User: The target is molybdopterin-guanine dinucleotide biosynthesis protein B from Bacillaceae.

Target sequence: MNVWQVVGYKNSGKTTLMEKWVKIASSEGYRVGTIKHHGHGGEPERRYATTDSERHERAGAVCVSVEGGGLLQIHARQSSWSLAQILSFYQLLPLDFVLVEGYKSERYPKVVMVRNEED

Starting nanobody, numbered sequentially along the chain: QVQLVESGGGLVQAGGSLRLSCGASGTTFILDVMGWYRQASGKQRELVASIISFGGTKYADSVKGRFTISRDNAKNTVYLQMNSLKPEDTAVYYCKASRLVNGKIVVYWGQGTQVTVSS

Here is the predicted structure of the unmutated complex.
């Protein structure tokens, strides 16, 4: 499983670059994972729905999941998460590579966004 | 508007090696996937190997460990190093490029180069 960090100049639309790479790679049959570090502090936003897994989480479960139709949703809580820990979960999946947005101190190979007039 | 030109095919004895090259014209930025497909007589065209412009690769199971895809983005050229060739590798090898242009996937094919592996 190959891991690449997407880096670029500020306000360059790193999320848009992630989408473009995922689109072209997926069209060629690559199985792509993505990871994004939430840079605002606190928990990332999520959609709320009344589910048994949310009830389990409110009751104190530190990891809950729900699976249906081939979609797996996992919410896992611990004091902190490292990129290496998250990638350990990804190793269970048949991915060709993973694109990572954020985790600036990590030393994985970088994909650098230059300003592009042709996209 | 992109033209792909393959070279390096030919006749080789089993166990031998060949290196295919594919040059792409008309490309100024590389947000693409390039690769090699092959078609043996009477069979459907199949993926051999592909490479994304930042270096991510994918291989058919039948060639893993024997073939290596690489690219030189400055020359807009992709290479296929084929080692330990077998008669089963006999096919016409086609270069393919896929680009994301204005949110749309555009695909280009080369005319093909013959590889023949004698026993």

Reply: All structures and outcomes here are computed predictions, not measurements.

User: What does K96V do in the nanobody's CDR3?

Reply: It is predicted to be deleterious. K96 forms a salt bridge with target E28, while valine finds no lasting contact. In CDR1, binder D32 also replaces L31 against target K20 and W21, so the cause may not be the lost bridge itself.

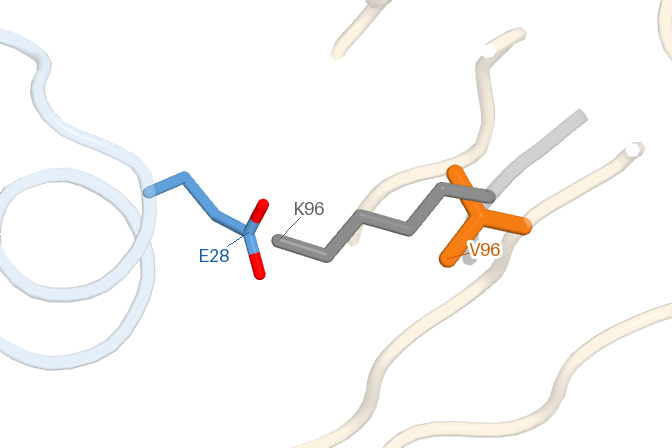
K96V beside target E28, with the old side chain gray, the new one orange and target residues blue. The close-ups each come from a single predicted structure, whose polar contacts are dashed; the text follows the consensus of the predictions, so the two can differ.

User: And F54Y, in CDR2?

Reply: This mutant scores far below the starting design. F54 nestles among target W4, W21, F97, L99 and V111, whereas the tyrosine mutant has no reliable predicted placement. That hydrophobic patch probably accommodates a hydroxyl poorly.

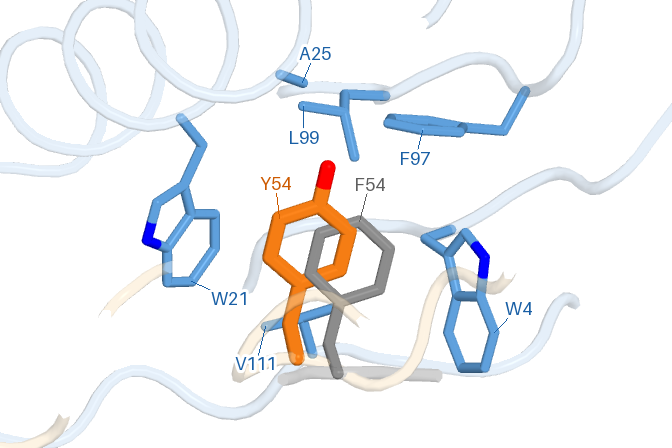
F54Y with target W4, W21, F97, L99 and V111.

User: How does S50T fare, also in CDR2?

Reply: It is predicted to be neutral. Threonine keeps a hydroxyl and one of serine's two hydrogen bonds to target Y30, losing the backbone one at no evident cost. The starting design remains the current lead.

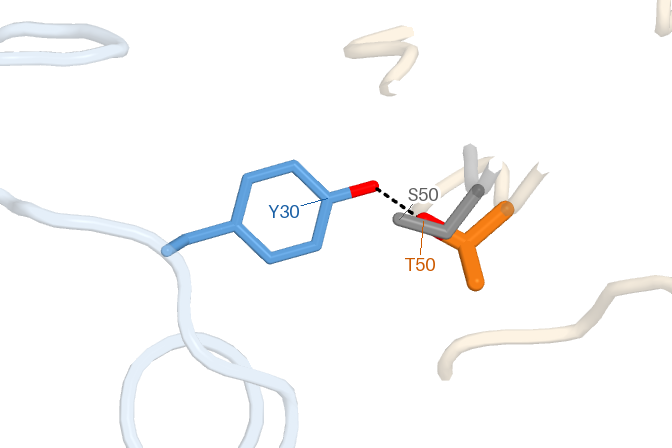
S50T beside target Y30.

User: What about G55R, in the same loop?

Reply: The mutant is inferior by the score. Glycine and arginine both merely graze target W4, so the contacts offer no explanation. The loop may need glycine's backbone freedom.

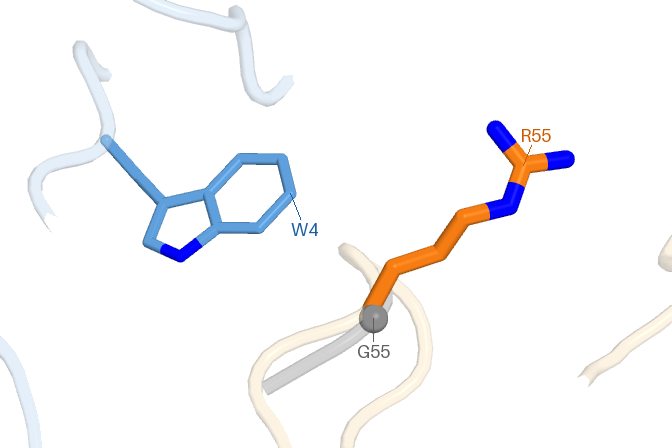
G55R near target W4.

User: What happens with I52A in CDR2?

Reply: It is expected to be a weaker binder. I52 rests against target W21, A25, Y30 and F97. Alanine keeps the last two and adds a backbone hydrogen bond to Y30, but no longer reaches W21 or A25. It probably underfills this hydrophobic site.

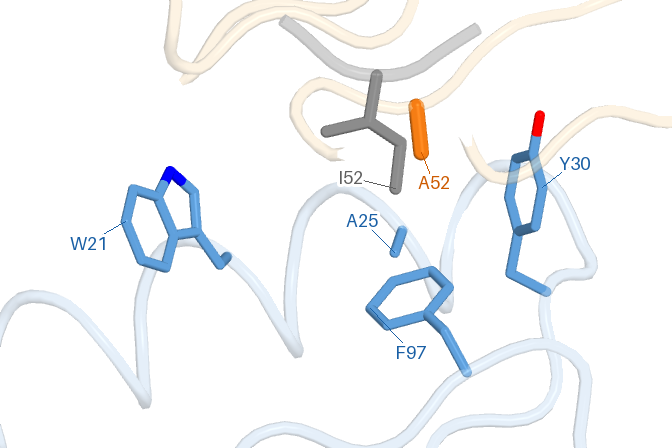
I52A among target W21, A25, Y30 and F97.

User: And I52G?

Reply: It scores far below the current lead. Glycine removes the side chain that meets target W21, A25, Y30 and F97, and the complex can no longer be modelled with confidence. Lost packing and a looser loop could both contribute.

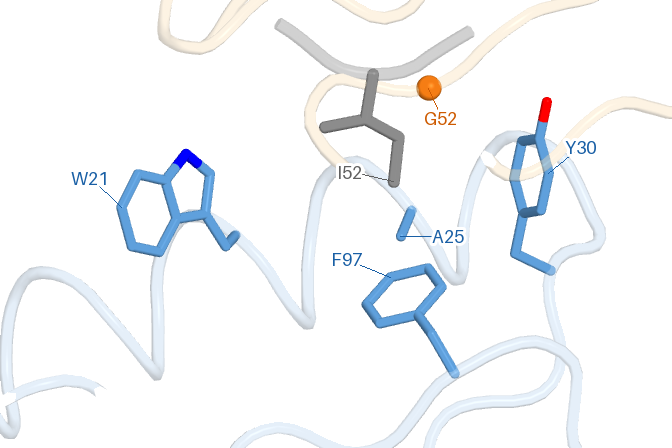
I52G with target W21, A25, Y30 and F97.

User: How does F54L compare?

Reply: It is predicted to be deleterious. Leucine still touches target W4, W21 and V111 but loses F97 and L99. Hydrophobicity alone seems insufficient, as phenylalanine's broad ring covers more of the patch.

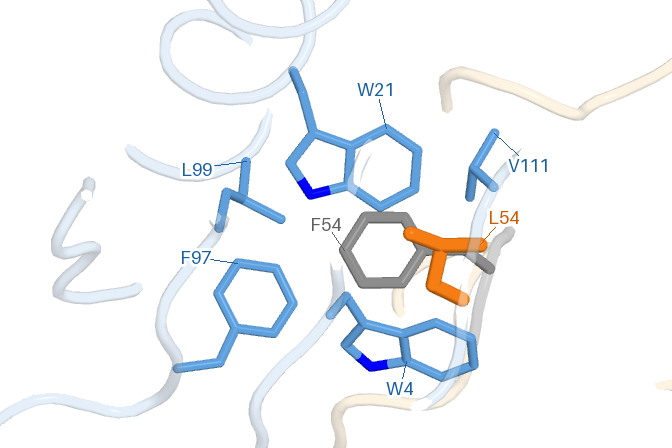
F54L amid target W4, W21, F97, L99 and V111.

User: What about F54S?

Reply: This mutant is far inferior by the score, and its position on the target is uncertain. A small polar serine would presumably leave bare the hydrophobic surface that F54 covers.

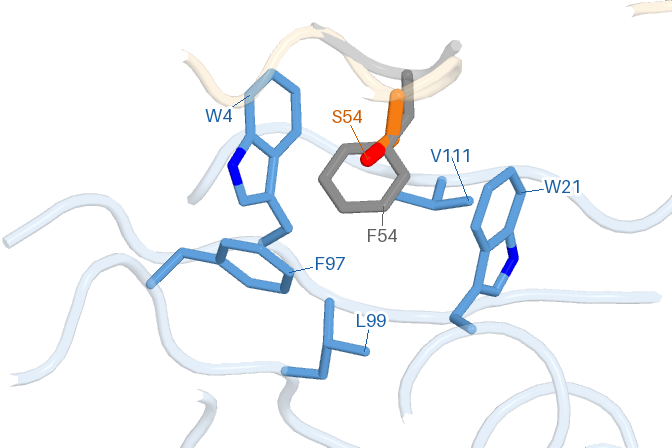
F54S laid onto the earlier design's pose, with target W4, W21, F97, L99 and V111.

User: What does I52L do?

Reply: It is expected to be a stronger binder, and becomes the current lead. Leucine keeps target W21, Y30 and F97 but misses A25 in this model, and binder K58 loses a hydrogen bond to the backbone of target G29. The contacts do not explain the gain, though branching farther from the backbone may fit better among the aromatic rings.

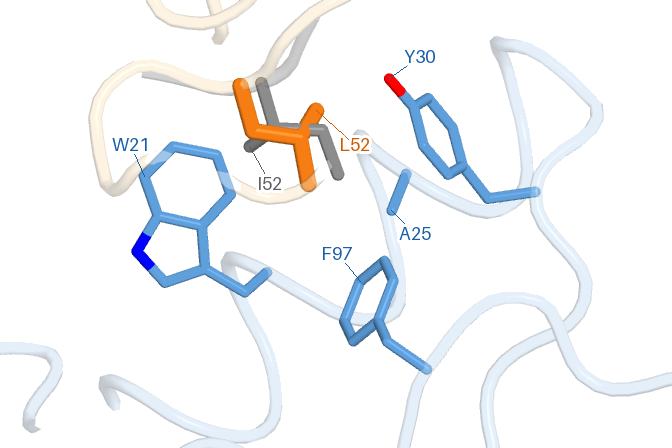
I52L among target W21, A25, Y30 and F97.

User: With L52 in place, what about G56R in CDR2?

Reply: It scores about level with the current lead and is not kept. Glycine only brushes target W4 and Y30. Arginine lies against both and F97, and adds backbone hydrogen bonds involving target Y30 and D96. The cost of ordering a long side chain may offset these contacts.

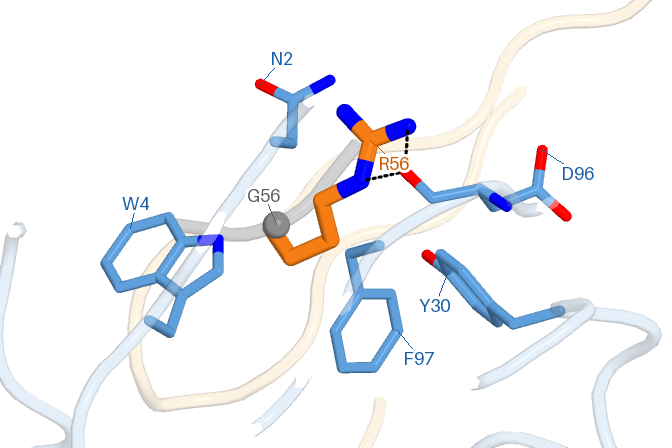
G56R with target N2, W4, Y30, D96 and F97.

User: And K96D in the nanobody?

Reply: It is predicted to be neutral, even though the salt bridge to target E28 gives way to two negative charges close together. The bridge therefore looks dispensable. Valine's poorer result could reflect its shape or hydrophobicity instead. K96 stays.

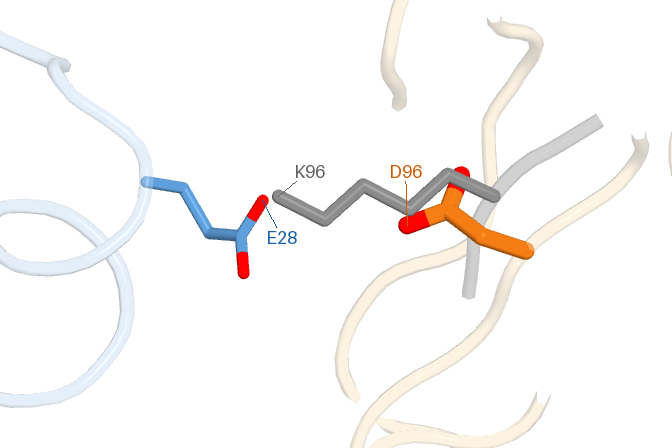
Binder K96D beside target E28.

User: How does V33Y fare in CDR1?

Reply: The score is essentially unchanged, so V33 stays. Valine contacts target I24 and E28, while tyrosine contacts E28 and Y30. Binder L100 picks up I24, which may compensate.

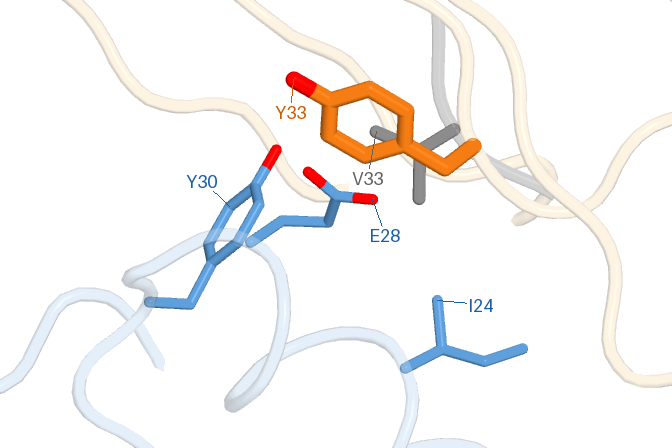
V33Y with target I24, E28 and Y30.

User: What about K58L in CDR2?

Reply: It is predicted to be beneficial and joins I52L in the current lead. Lysine lies against target G29 and Y30, forming a salt bridge with target D96 but sitting near the positive R31. Leucine keeps the packing without either charge interaction. Relief of repulsion, or a more hydrophobic partner for Y30, plausibly outweighs the lost bridge.

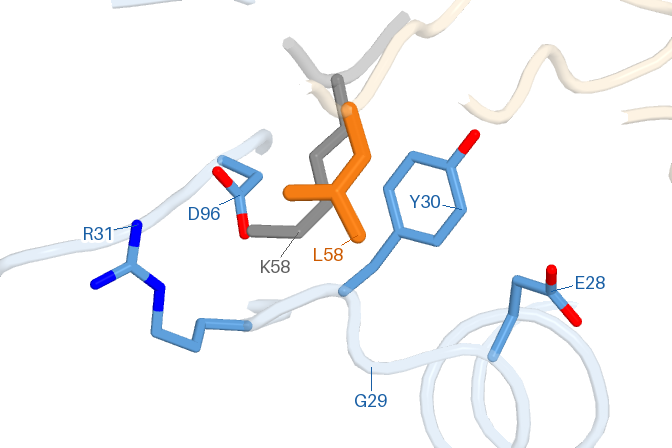
K58L with target E28, G29, Y30, R31 and D96.

User: What does F54Y do on this background?

Reply: It scores far below the current lead. Phenylalanine here touches target W4, W21, F97 and V111, while tyrosine retains only W21 and V111. Binder L52 also loses target A25, which it reaches in the current lead, and binder I105 loses target I24. Again, the hydroxyl seems to keep the ring from settling.

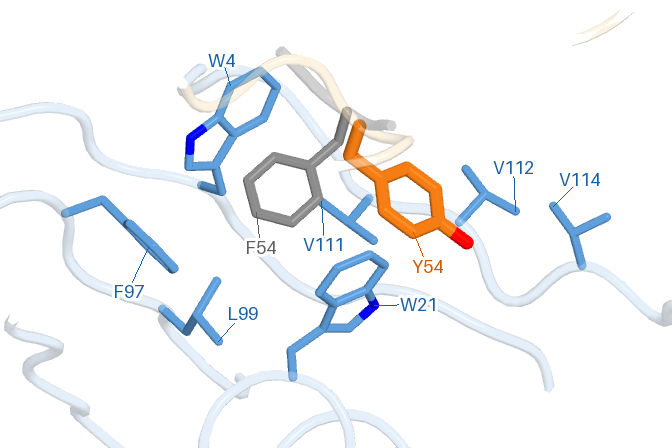
F54Y with target W4, W21, F97, L99, V111, V112 and V114.

User: And D32Y, in CDR1?

Reply: It is expected to be a much weaker binder. In the current lead, D32 forms a salt bridge with target K20 and rests against W21 and I24. Tyrosine holds none of these contacts. A short acidic residue appears to suit this spot, although charge and size change together here.

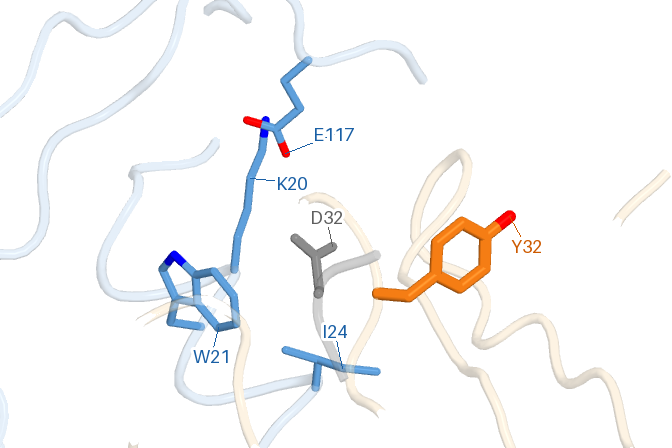
D32Y with target K20, W21, I24 and E117.

User: What happens with V33K?

Reply: It is far inferior by the score. Lysine gains a salt bridge with target E28 but gives up I24. In CDR2, S50 and I51 lose contacts with target Y30, and L52 loses target W21. Since tyrosine also leaves I24 without penalty, disturbing CDR2 is the likelier cause.

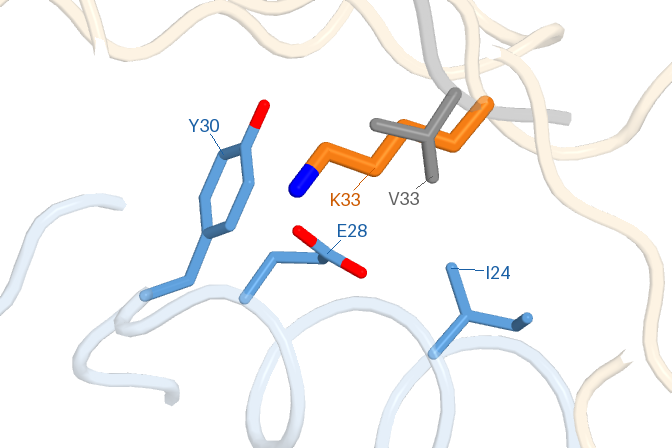
V33K with target I24, E28 and Y30.

User: And V33P?

Reply: It is predicted to be strongly deleterious. Proline keeps valine's contacts with target I24 and E28, but neighboring binder D32 loses its salt bridge to target K20 and its contact with I24. Proline's constrained backbone probably displaces that aspartate.

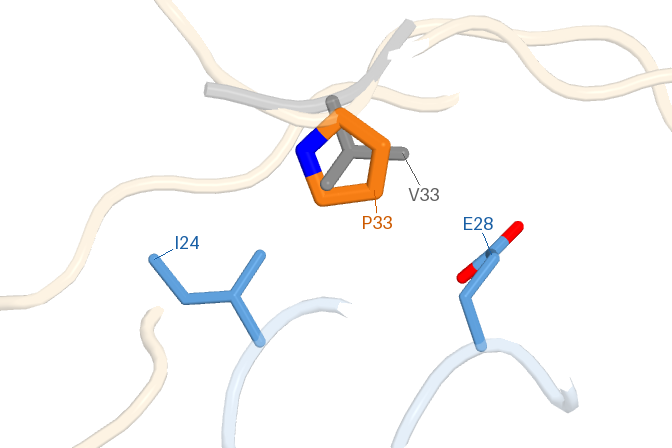
V33P beside target I24 and E28.

User: What about S98A, in CDR3?

Reply: It scores about the same as the current lead and is not kept. Serine here only skims target I24, and alanine only skims E28, so the hydroxyl seems to contribute little.

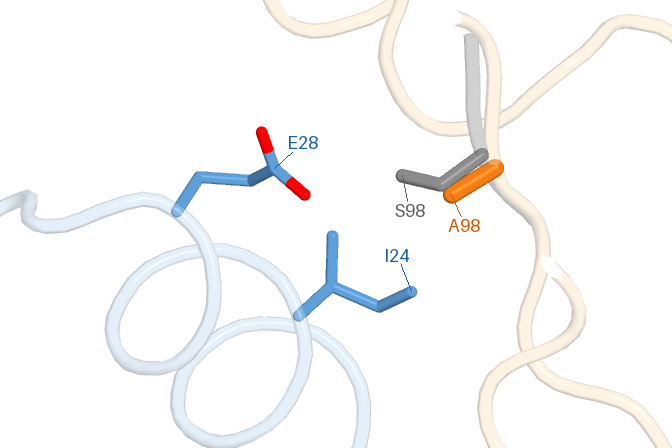
S98A near target I24 and E28.

User: Which design is best overall?

Reply: The nanobody carrying I52L+K58L scores far above the starting design, and its interface is modelled with confidence.

Final sequence: QVQLVESGGGLVQAGGSLRLSCGASGTTFILDVMGWYRQASGKQRELVASILSFGGTLYADSVKGRFTISRDNAKNTVYLQMNSLKPEDTAVYYCKASRLVNGKIVVYWGQGTQVTVSS

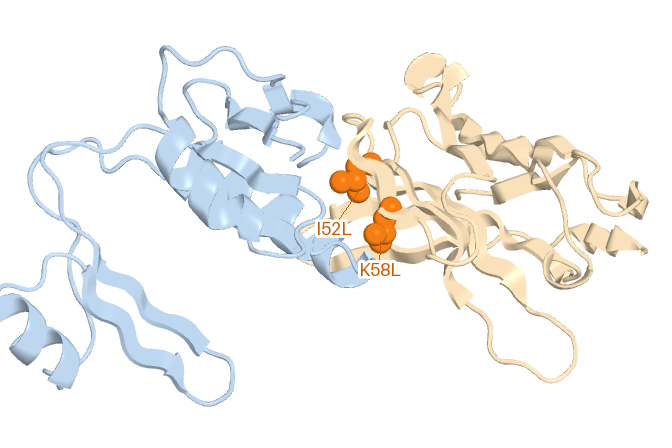
The final complex, with the target pale blue, the binder pale orange and the side chains at I52L and K58L as orange spheres.

User: What does this target want from a binder?

Reply: The predictions favor a hydrophobic CDR2 fitted to the target's aromatic residues. Position 54 prefers phenylalanine against target W4, W21, F97 and V111. Position 52 needs nonpolar bulk against target W21, A25, Y30 and F97, with leucine the best residue tried. At 58, leucine is preferred to lysine over target G29 and Y30. Binder S50, I51 and G56 also hydrogen-bond to target Y30.

In CDR1, they favor aspartate at 32, paired with target K20, and valine or tyrosine at 33. In CDR3, binder L100, G103 and I105 meet the target helix bearing K20, K23 and I24, though their importance is untested. Binder positions 50, 56, 96 and 98 each tolerate a substitution without gaining from it.

The predictions argue against tyrosine or smaller residues at 54, alanine or glycine at 52, arginine at 55, tyrosine at 32, lysine or proline at 33, and valine at 96. They give little reason to pursue salt bridges with target E28, especially at the expense of CDR2's fit.